# Substitutions at a nanobody interface with TnpB

The target is the bacterial IS66 family insertion sequence element accessory protein TnpB.

Target sequence: MLITAPTRILVAREAVDFRKQIDGLAALCEVELRESPLDGTLFVFRNRRNTALKMLIWTHGGFLLLYKKLERGRFRWPEMSADRRRITSAELAALLEGIDLSRCRRLGRWNPKTGVESVRDTG

Starting nanobody, numbered sequentially along the chain: QVQLQESGGGLVQAGGSLRLSCAASERSVIVGSFGWYRQAPGKEREFVATITYDGKTNYADSVKGRFTISRDNAKNTVYLQMNSLKPEDTAVYYCAALVRLRGRFRPYWGQGTQVTVSS

Predicted structure:
């Protein structure tokens, strides 16, 4: 996976107009998130309906823009009080699969490793 | 046309110091983040440090505590103070910046400045 290298992953709280391309998303990082888009951070954005996401990362050759659009369903966007939230690589993988990160943090109620109780909780 | 101009490179003994500068050619443009990168012969260009418009910094682990990035927004200039230099810091150092042009931030690279640290 192209993005397994980033040391920091930031998810934006607010939906973004997906007519924005690389330049517009880089400006959003600087102006609205107050984060440098040049430091190798992977930035994750959603559209208004949560049906698509874009990821922006600066590599040594320039910006890489990744776009994922769901055919069905919506991404379960993490809640946050700030304009952006740092997540782990595991949390990003879960987000990309449509998993609700708040259910992951309720691990004391879940036992996903046994496989017994986690099947019941998917309902 | 906006250009970035690095300066301050040169030859220095191990343990010495250098200060790099990089200025945007137009004083009237707004520069967001600046970054410093370096490339040793036969290696990929690597991240050294970044600074946002409001002064938030980030450093590569290999330079933390030895290098300091700073900026003067009135001059559209970024600096890299390099202390306790080691032979492995030898590289061409490149400046990068996000420059606001016609409402959009676009990345620009400088031409590079050579830093050579002798034993």
């Amino acid at each position: 996976m192209l993005i397994t290298a980033p040391t920091r992953i930031l998810v934006a709280r607010e939906a973004v107009d997906f007519r924005k391309q690389i330049d517009g998303l880089a400006a959003l990082c600087e102006v609205e998130l107050r984060e440098s888009p040049l430091d190798g951070t992977l930035f994750v954005f959603r559209n208004r309906r949560n049906t698509a996401l874009k990821m922006l990362i600066w590599t040594h050759g320039g910006f890489l823009l990744l776009y994922k659009k769901l055919e069905r369903g919506r991404f379960r966007w993490p809640e946050m009080s700030a304009d952006r939230r740092r997540i782990t690589s595991a949390e990003l993988a879960a987000l990309l699969e449509g998993i609700d990160l708040s259910r992951c943090r309720r691990l004391g109620r879940w036992n996903p490793k046994t496989g017994v109780e986690s099947v019941r909780d998917t309902g | 046309q906006v250009q970035l101009q690095e300066s301050g490179g040169g030859l220095v003994q191990a343990g010495g110091s250098l200060r790099l500068s990089c200025a945007a050619s137009e004083r009237s443009v707004i520069v967001g983040s600046f970054g410093w990168y370096r490339q040793a012969p036969g290696k990929e260009r690597e991240f050294v440090a970044t600074i946002t418009y409001d002064g938030k910094t980030n450093y590569a682990d290999s330079v933390k505590g030895r290098f300091t990035i700073s900026r003067d927004n009135a001059k559209n200039t970024v600096y890299l103070q390099m202390n306790s230099l080691k032979p492995e810091d030898t590289a061409v150092y490149y400046c990068a910046a996000l420059v606001r042009l016609r409402g959009r931030f676009r990345p620009y690279w400088g031409q590079g400045t050579q830093v050579t640290v002798s034993s």

All structures and outcomes here are computed predictions, not experimental measurements.

## The loops facing target E30 and L38

Trial 1 is F34V+L98N. In the nanobody, F34 of CDR1 grazes target L38, while L98 of CDR3 sits against target P37, L38 and F63. Predicted binding is preserved, and the starting design remains the current lead. V34 has no stable contact, and N98 leaves the hydrophobic patch to hydrogen-bond with target E30, which may offset the lost packing.

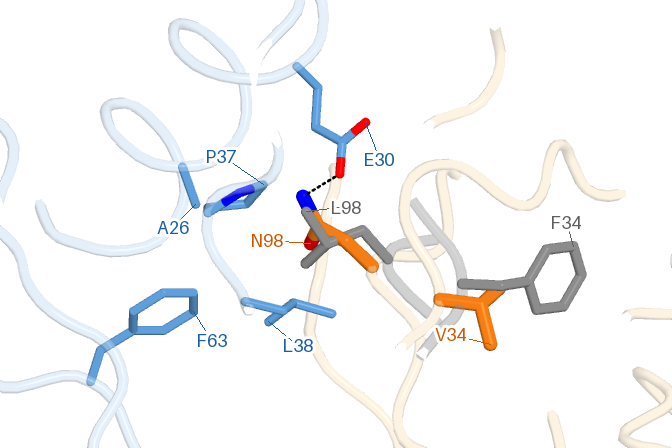
L98N and F34V with target E30, P37, L38 and F63; old side chains are gray, new ones orange and target residues blue. Throughout, dashed lines are the polar contacts of just the one model drawn; the text goes by what most predictions agree on, which may be fewer bonds.

Trial 2, T50R+D54A, changes CDR2, where T50 rests on target L38 and D39, and D54 forms a salt bridge with target R34. The predicted outcome is a large loss of binding. No reliable pose emerges. Crowding by arginine and removal of the salt bridge are both plausible causes.

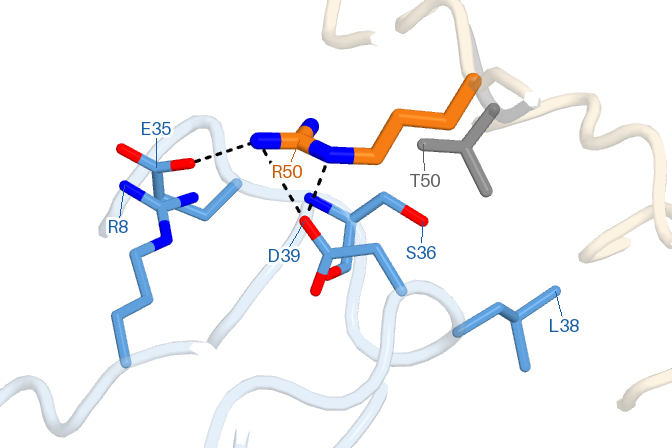
T50R with target E35, S36, L38 and D39.

Trial 3 is S33Y+R104F. S33 in CDR1 hydrogen-bonds to target E30 and S36 and lies against L38, while R104 in CDR3 touches target D23. According to the model, the pair sharply decreases binding. The complex is too uncertain to inspect, but tyrosine may not fit the serine's niche, and phenylalanine removes a positive charge beside an aspartate.

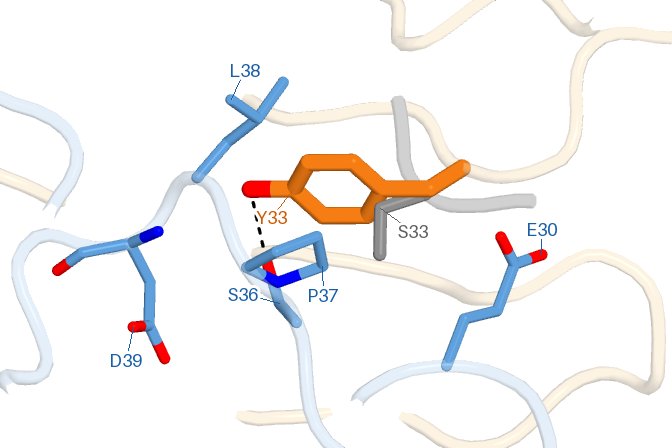
S33Y with target E30, S36 and L38.

Trial 4, G32H+L98W, replaces a CDR1 glycine that skims target E30 and the leucine on target P37, L38 and F63. My read of the prediction: probably a large loss in affinity. The nanobody cannot be placed with confidence, possibly because one or both rings are too bulky.

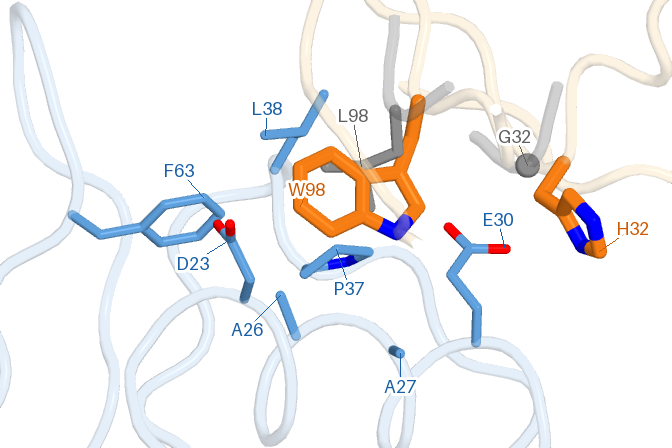
L98W and G32H with target E30, P37, L38 and F63.

## Along the target helix and around W58

Trial 5 is G32N+Y53R. G32 only brushes target E30, and Y53 in CDR2 hydrogen-bonds to that glutamate through its backbone. Modelled binding is preserved, so the current lead stays. N32 now leans on E30, R53 keeps the backbone bond, and R104 gains a salt bridge to target D23. T52 loses contact with target E35, so the changes may cancel.

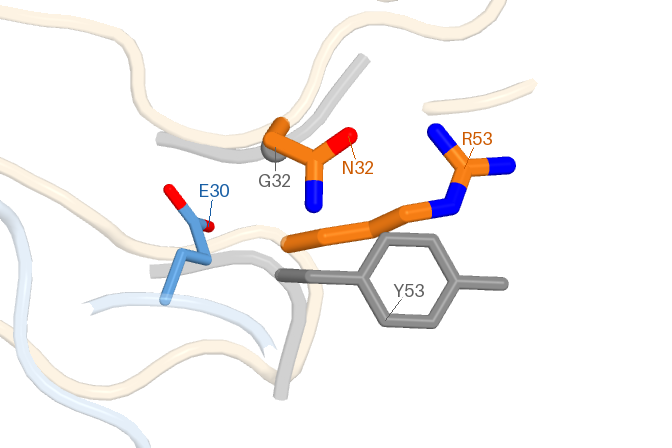
Y53R and G32N beside target E30.

Trial 6, R106K, alters a CDR3 arginine that lies against target D23 in a salt bridge. The computed outcome is no real change. Lysine hardly reaches D23, which suggests that this bridge contributes little.

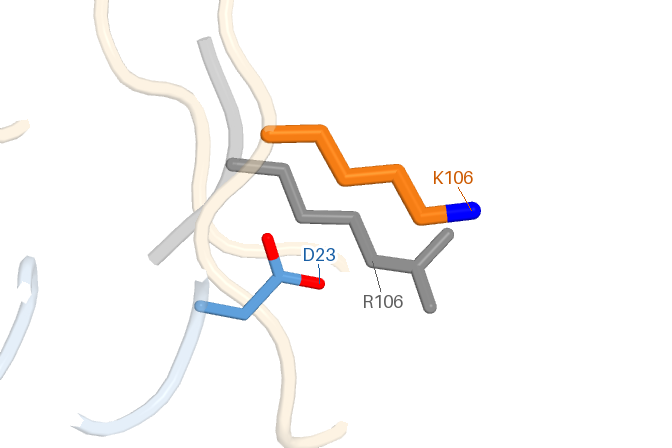
R106K beside target D23.

Trial 7 takes Y53R alone, at the residue whose backbone bonds to target E30. According to the model, binding is essentially unaffected. The bond survives, presumably because it needs no particular side chain, though T52 again slips off target E35.

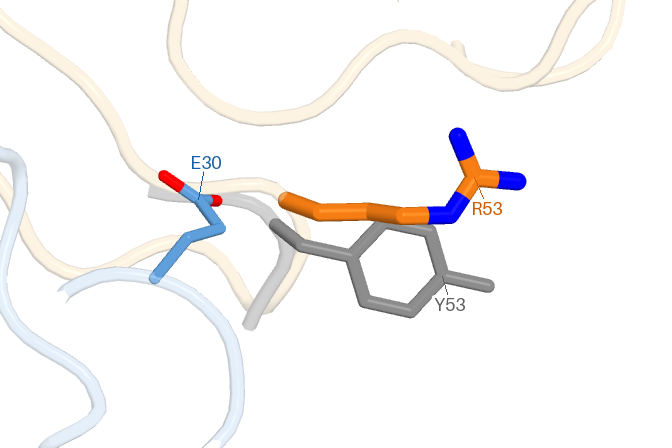
Y53R beside target E30.

Trial 8 is L98W+R104K, changing the leucine on target P37, L38 and F63 and the arginine on target D23. I read this prediction as a probable loss in affinity. There is no dependable pose. Both designs containing W98 fare poorly, which casts suspicion on its size, although neither isolates it.

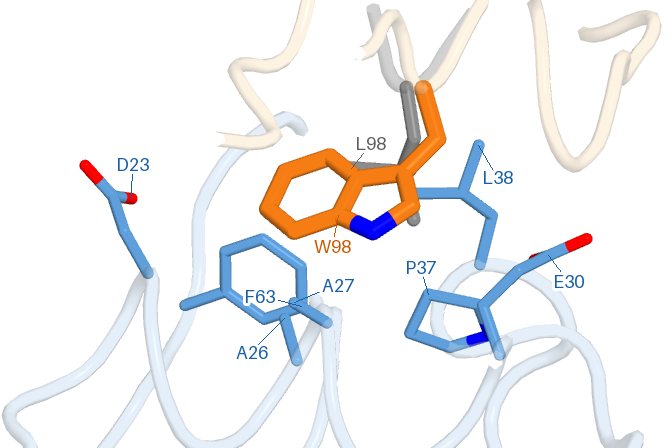
L98W with target A26, E30, P37, L38 and F63.

Trial 9 is D54T+P107N. D54 pairs with target R34, and P107 in CDR3 rests on target W58 and F63. Predicted binding is diminished. T54 has no lasting contact, N107 keeps only W58, and L98 comes off target L38. Framework E44 gains a hydrogen bond to target H60, apparently too little to replace the lost salt bridge and packing.

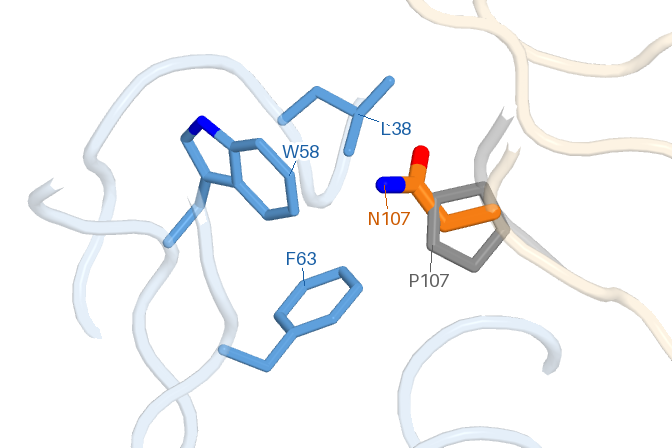
P107N with target L38, W58 and F63.

## CDR2 and its neighbours at target E30 to D39

Trial 10 is T52R+N58R, still on the starting design. In CDR2, T52 touches target E35 and S36, and N58 hydrogen-bonds to target D39. The predicted outcome is an improvement, and this becomes the current lead.

R52 forms a salt bridge with target E30, hydrogen-bonds to its backbone and stretches along R34, E35 and S36. R58 forms a salt bridge with target D39, despite the like charge of target R8 nearby. Long, positive side chains seem to suit this largely acidic stretch, though the trial cannot divide the credit between them.

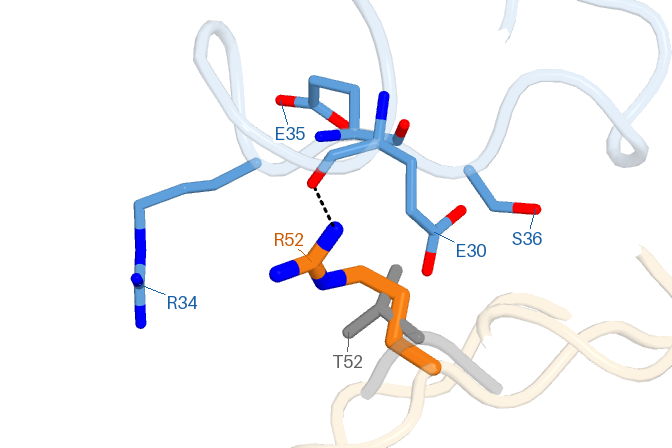
T52R with target E30, R34, E35 and S36.

Trial 11 is R52S+R106Q. R52 spans target E30 and R34 to S36, whereas R106 by now only grazes target D23. The model has the pair decreasing binding. S52 scarcely meets E30, Q106 has no stable partner, and D54 loses its bridge to target R34. Position 52 gives up much more contact and is the likelier cause.

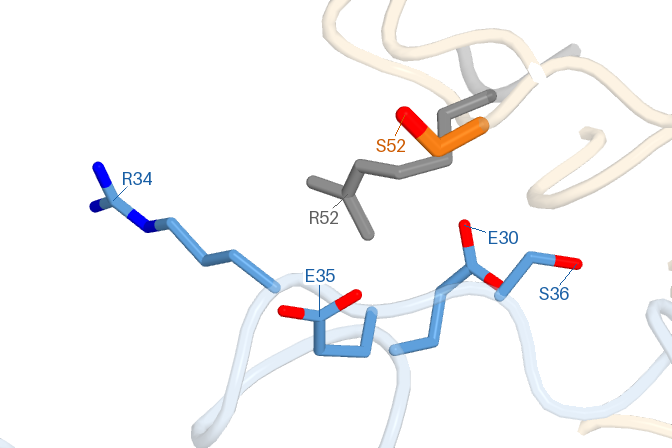
R52S with target E30, R34, E35 and S36.

Trial 12 is R58Q+A96Y. R58 bridges to target D39 and lies against R8, while A96 at the base of CDR3 lightly touches target L38 and W58. My read of the model: probably a steep drop in affinity. Without a trustworthy pose, I can only suggest the lost charge pair or a tyrosine too large for the alanine's space.

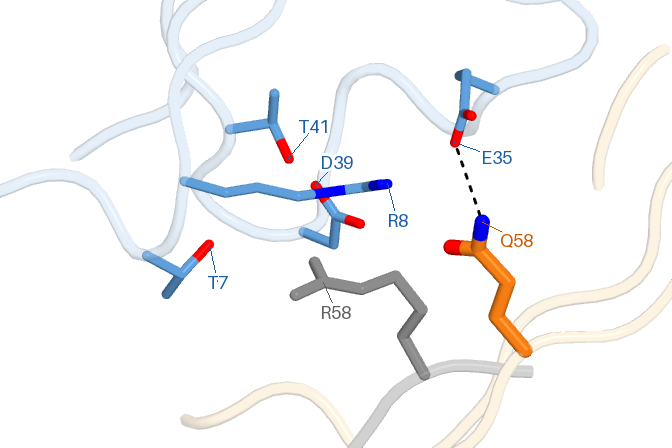
R58Q with target T7, R8, D39 and T41.

Trial 13, G32Y+Y53R, changes residues that each just brush target E30 in the current lead. Predicted binding is enhanced, and both substitutions are carried forward. Y32 settles against E30, while R53 makes no steady contact. Framework R45 and F47 pick up target H60 and T7, respectively, although S33 loses its backbone bond to target E30 and D54 its bridge to target R34. Since Y53R was neutral earlier, tyrosine packing is a tempting explanation, but that test used a different background.

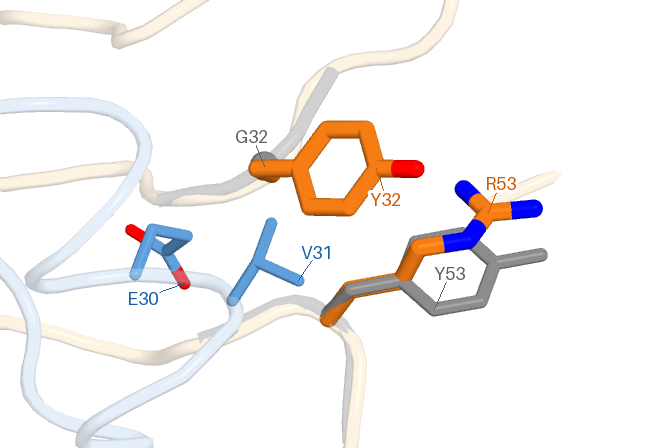
G32Y and Y53R with target E30 and V31.

Trial 14 is R52G. The arginine now hydrogen-bonds to the backbone of target E30 and R34, pairs with the E30 carboxylate and lies along R34 to S36. The computed outcome is a large loss. Glycine retains only a faint touch on E30, and S33 comes off target L38. This single substitution points to the arginine side chain as an anchor.

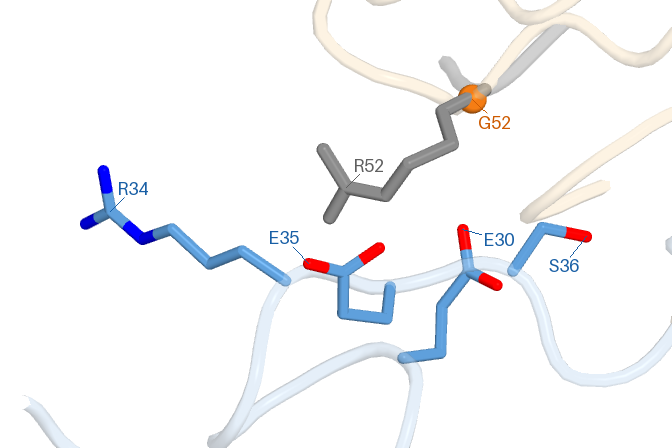
R52G with target E30, R34, E35 and S36.

Trial 15, Y32G+R52T, restores the starting residues in place of the tyrosine on target E30 and the arginine spanning E30 and R34 to S36. According to the model, this decreases binding. G32 barely reaches E30, and T52 covers only E35 and S36. Backbone bonds from S33 and R53 to target E30 return, but apparently cannot replace the side-chain contacts.

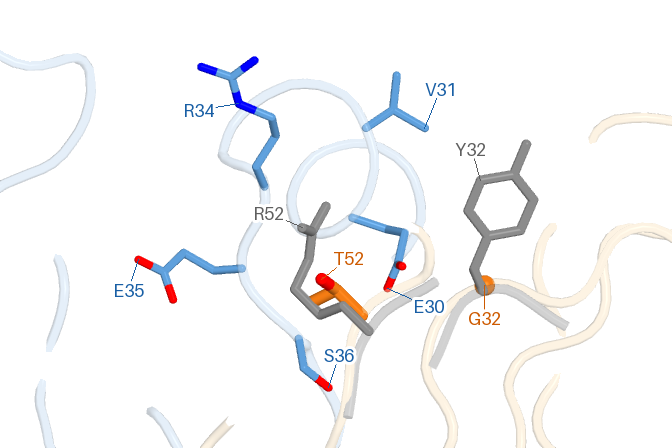
R52T and Y32G with target E30, V31, R34, E35 and S36.

Trial 16 is R52S alone, replacing that same partner of target E30 and R34 to S36. I take the prediction as a probable major loss in affinity. Serine only skims E30 and S36, so polarity without reach or charge seems insufficient.

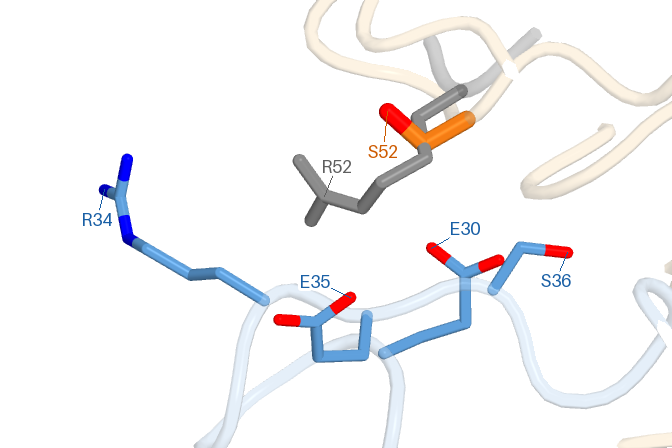
R52S with target E30, R34, E35 and S36.

## The target's aromatic patch and the R34 loop

Trial 17, P107A, changes the CDR3 proline resting on target W58 and F63. Modelled binding is enhanced, and the mutant becomes the current lead. Alanine keeps both aromatic partners, unlike the earlier asparagine. Framework W109 now meets target T59 and bonds to its backbone, and R58 adds a hydrogen bond to the backbone of target D39. A small nonpolar residue without proline's rigidity may let the neighbouring framework settle closer.

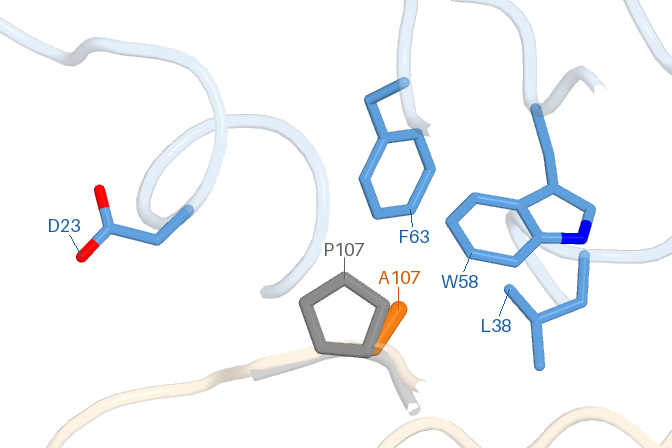
P107A with target L38, W58 and F63.

Trial 18 is R52K, at the arginine that bridges to target E30 and bonds to the backbone of E30 and R34. The predicted outcome is a loss, though a smaller one than with glycine or serine alone. Lysine merely rests on R34, and K56 loses its salt bridge to target E35. Charge alone seems inadequate, probably because arginine's guanidinium group can donate hydrogen bonds across a wider span.

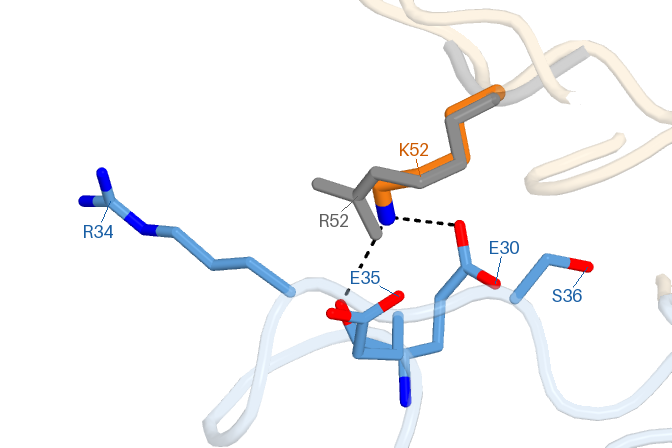
R52K with target E30, R34, E35 and S36.

## The whole interface

The best design comes from trial 17 and carries G32Y+T52R+Y53R+N58R+P107A. It is predicted to bind far better than the start, with a confidently modelled interface.

Final sequence: QVQLQESGGGLVQAGGSLRLSCAASERSVIVYSFGWYRQAPGKEREFVATIRRDGKTRYADSVKGRFTISRDNAKNTVYLQMNSLKPEDTAVYYCAALVRLRGRFRAYWGQGTQVTVSS

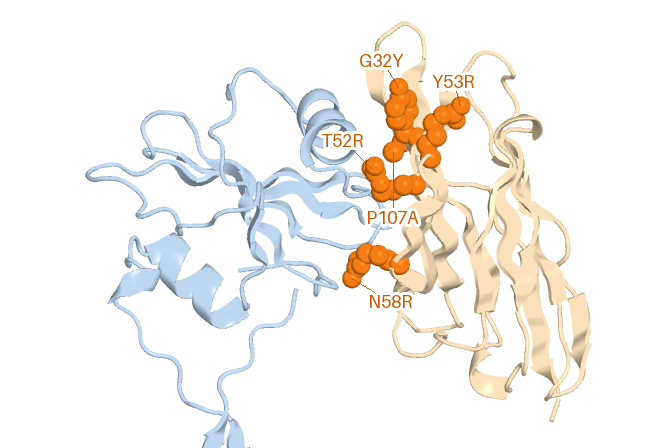
The final complex, with the target pale blue, the nanobody pale orange and the side chains that differ from the start as orange spheres.

The predictions most clearly favor arginine at nanobody position 52, where it reaches target E30 and the R34 to S36 loop. They also favor alanine at 107, against target W58 and F63. Arginine at 58 facing target D39 and tyrosine at 32 on target E30 belong to favored designs, though neither is tested alone. Position 53 tolerates arginine, and 106 tolerates lysine.

The favored design also keeps small polar S33 and T50 beside target L38, and L98 on the hydrophobic patch. Its aromatic Y37 and W109 meet target W58, while F105 covers target A27 and V31.

The predictions argue against any of the shorter side chains tried at 52, including lysine. With less certainty, because these substitutions come in pairs, they also discourage asparagine at 107 and added bulk at 33, 50, 96 and 98.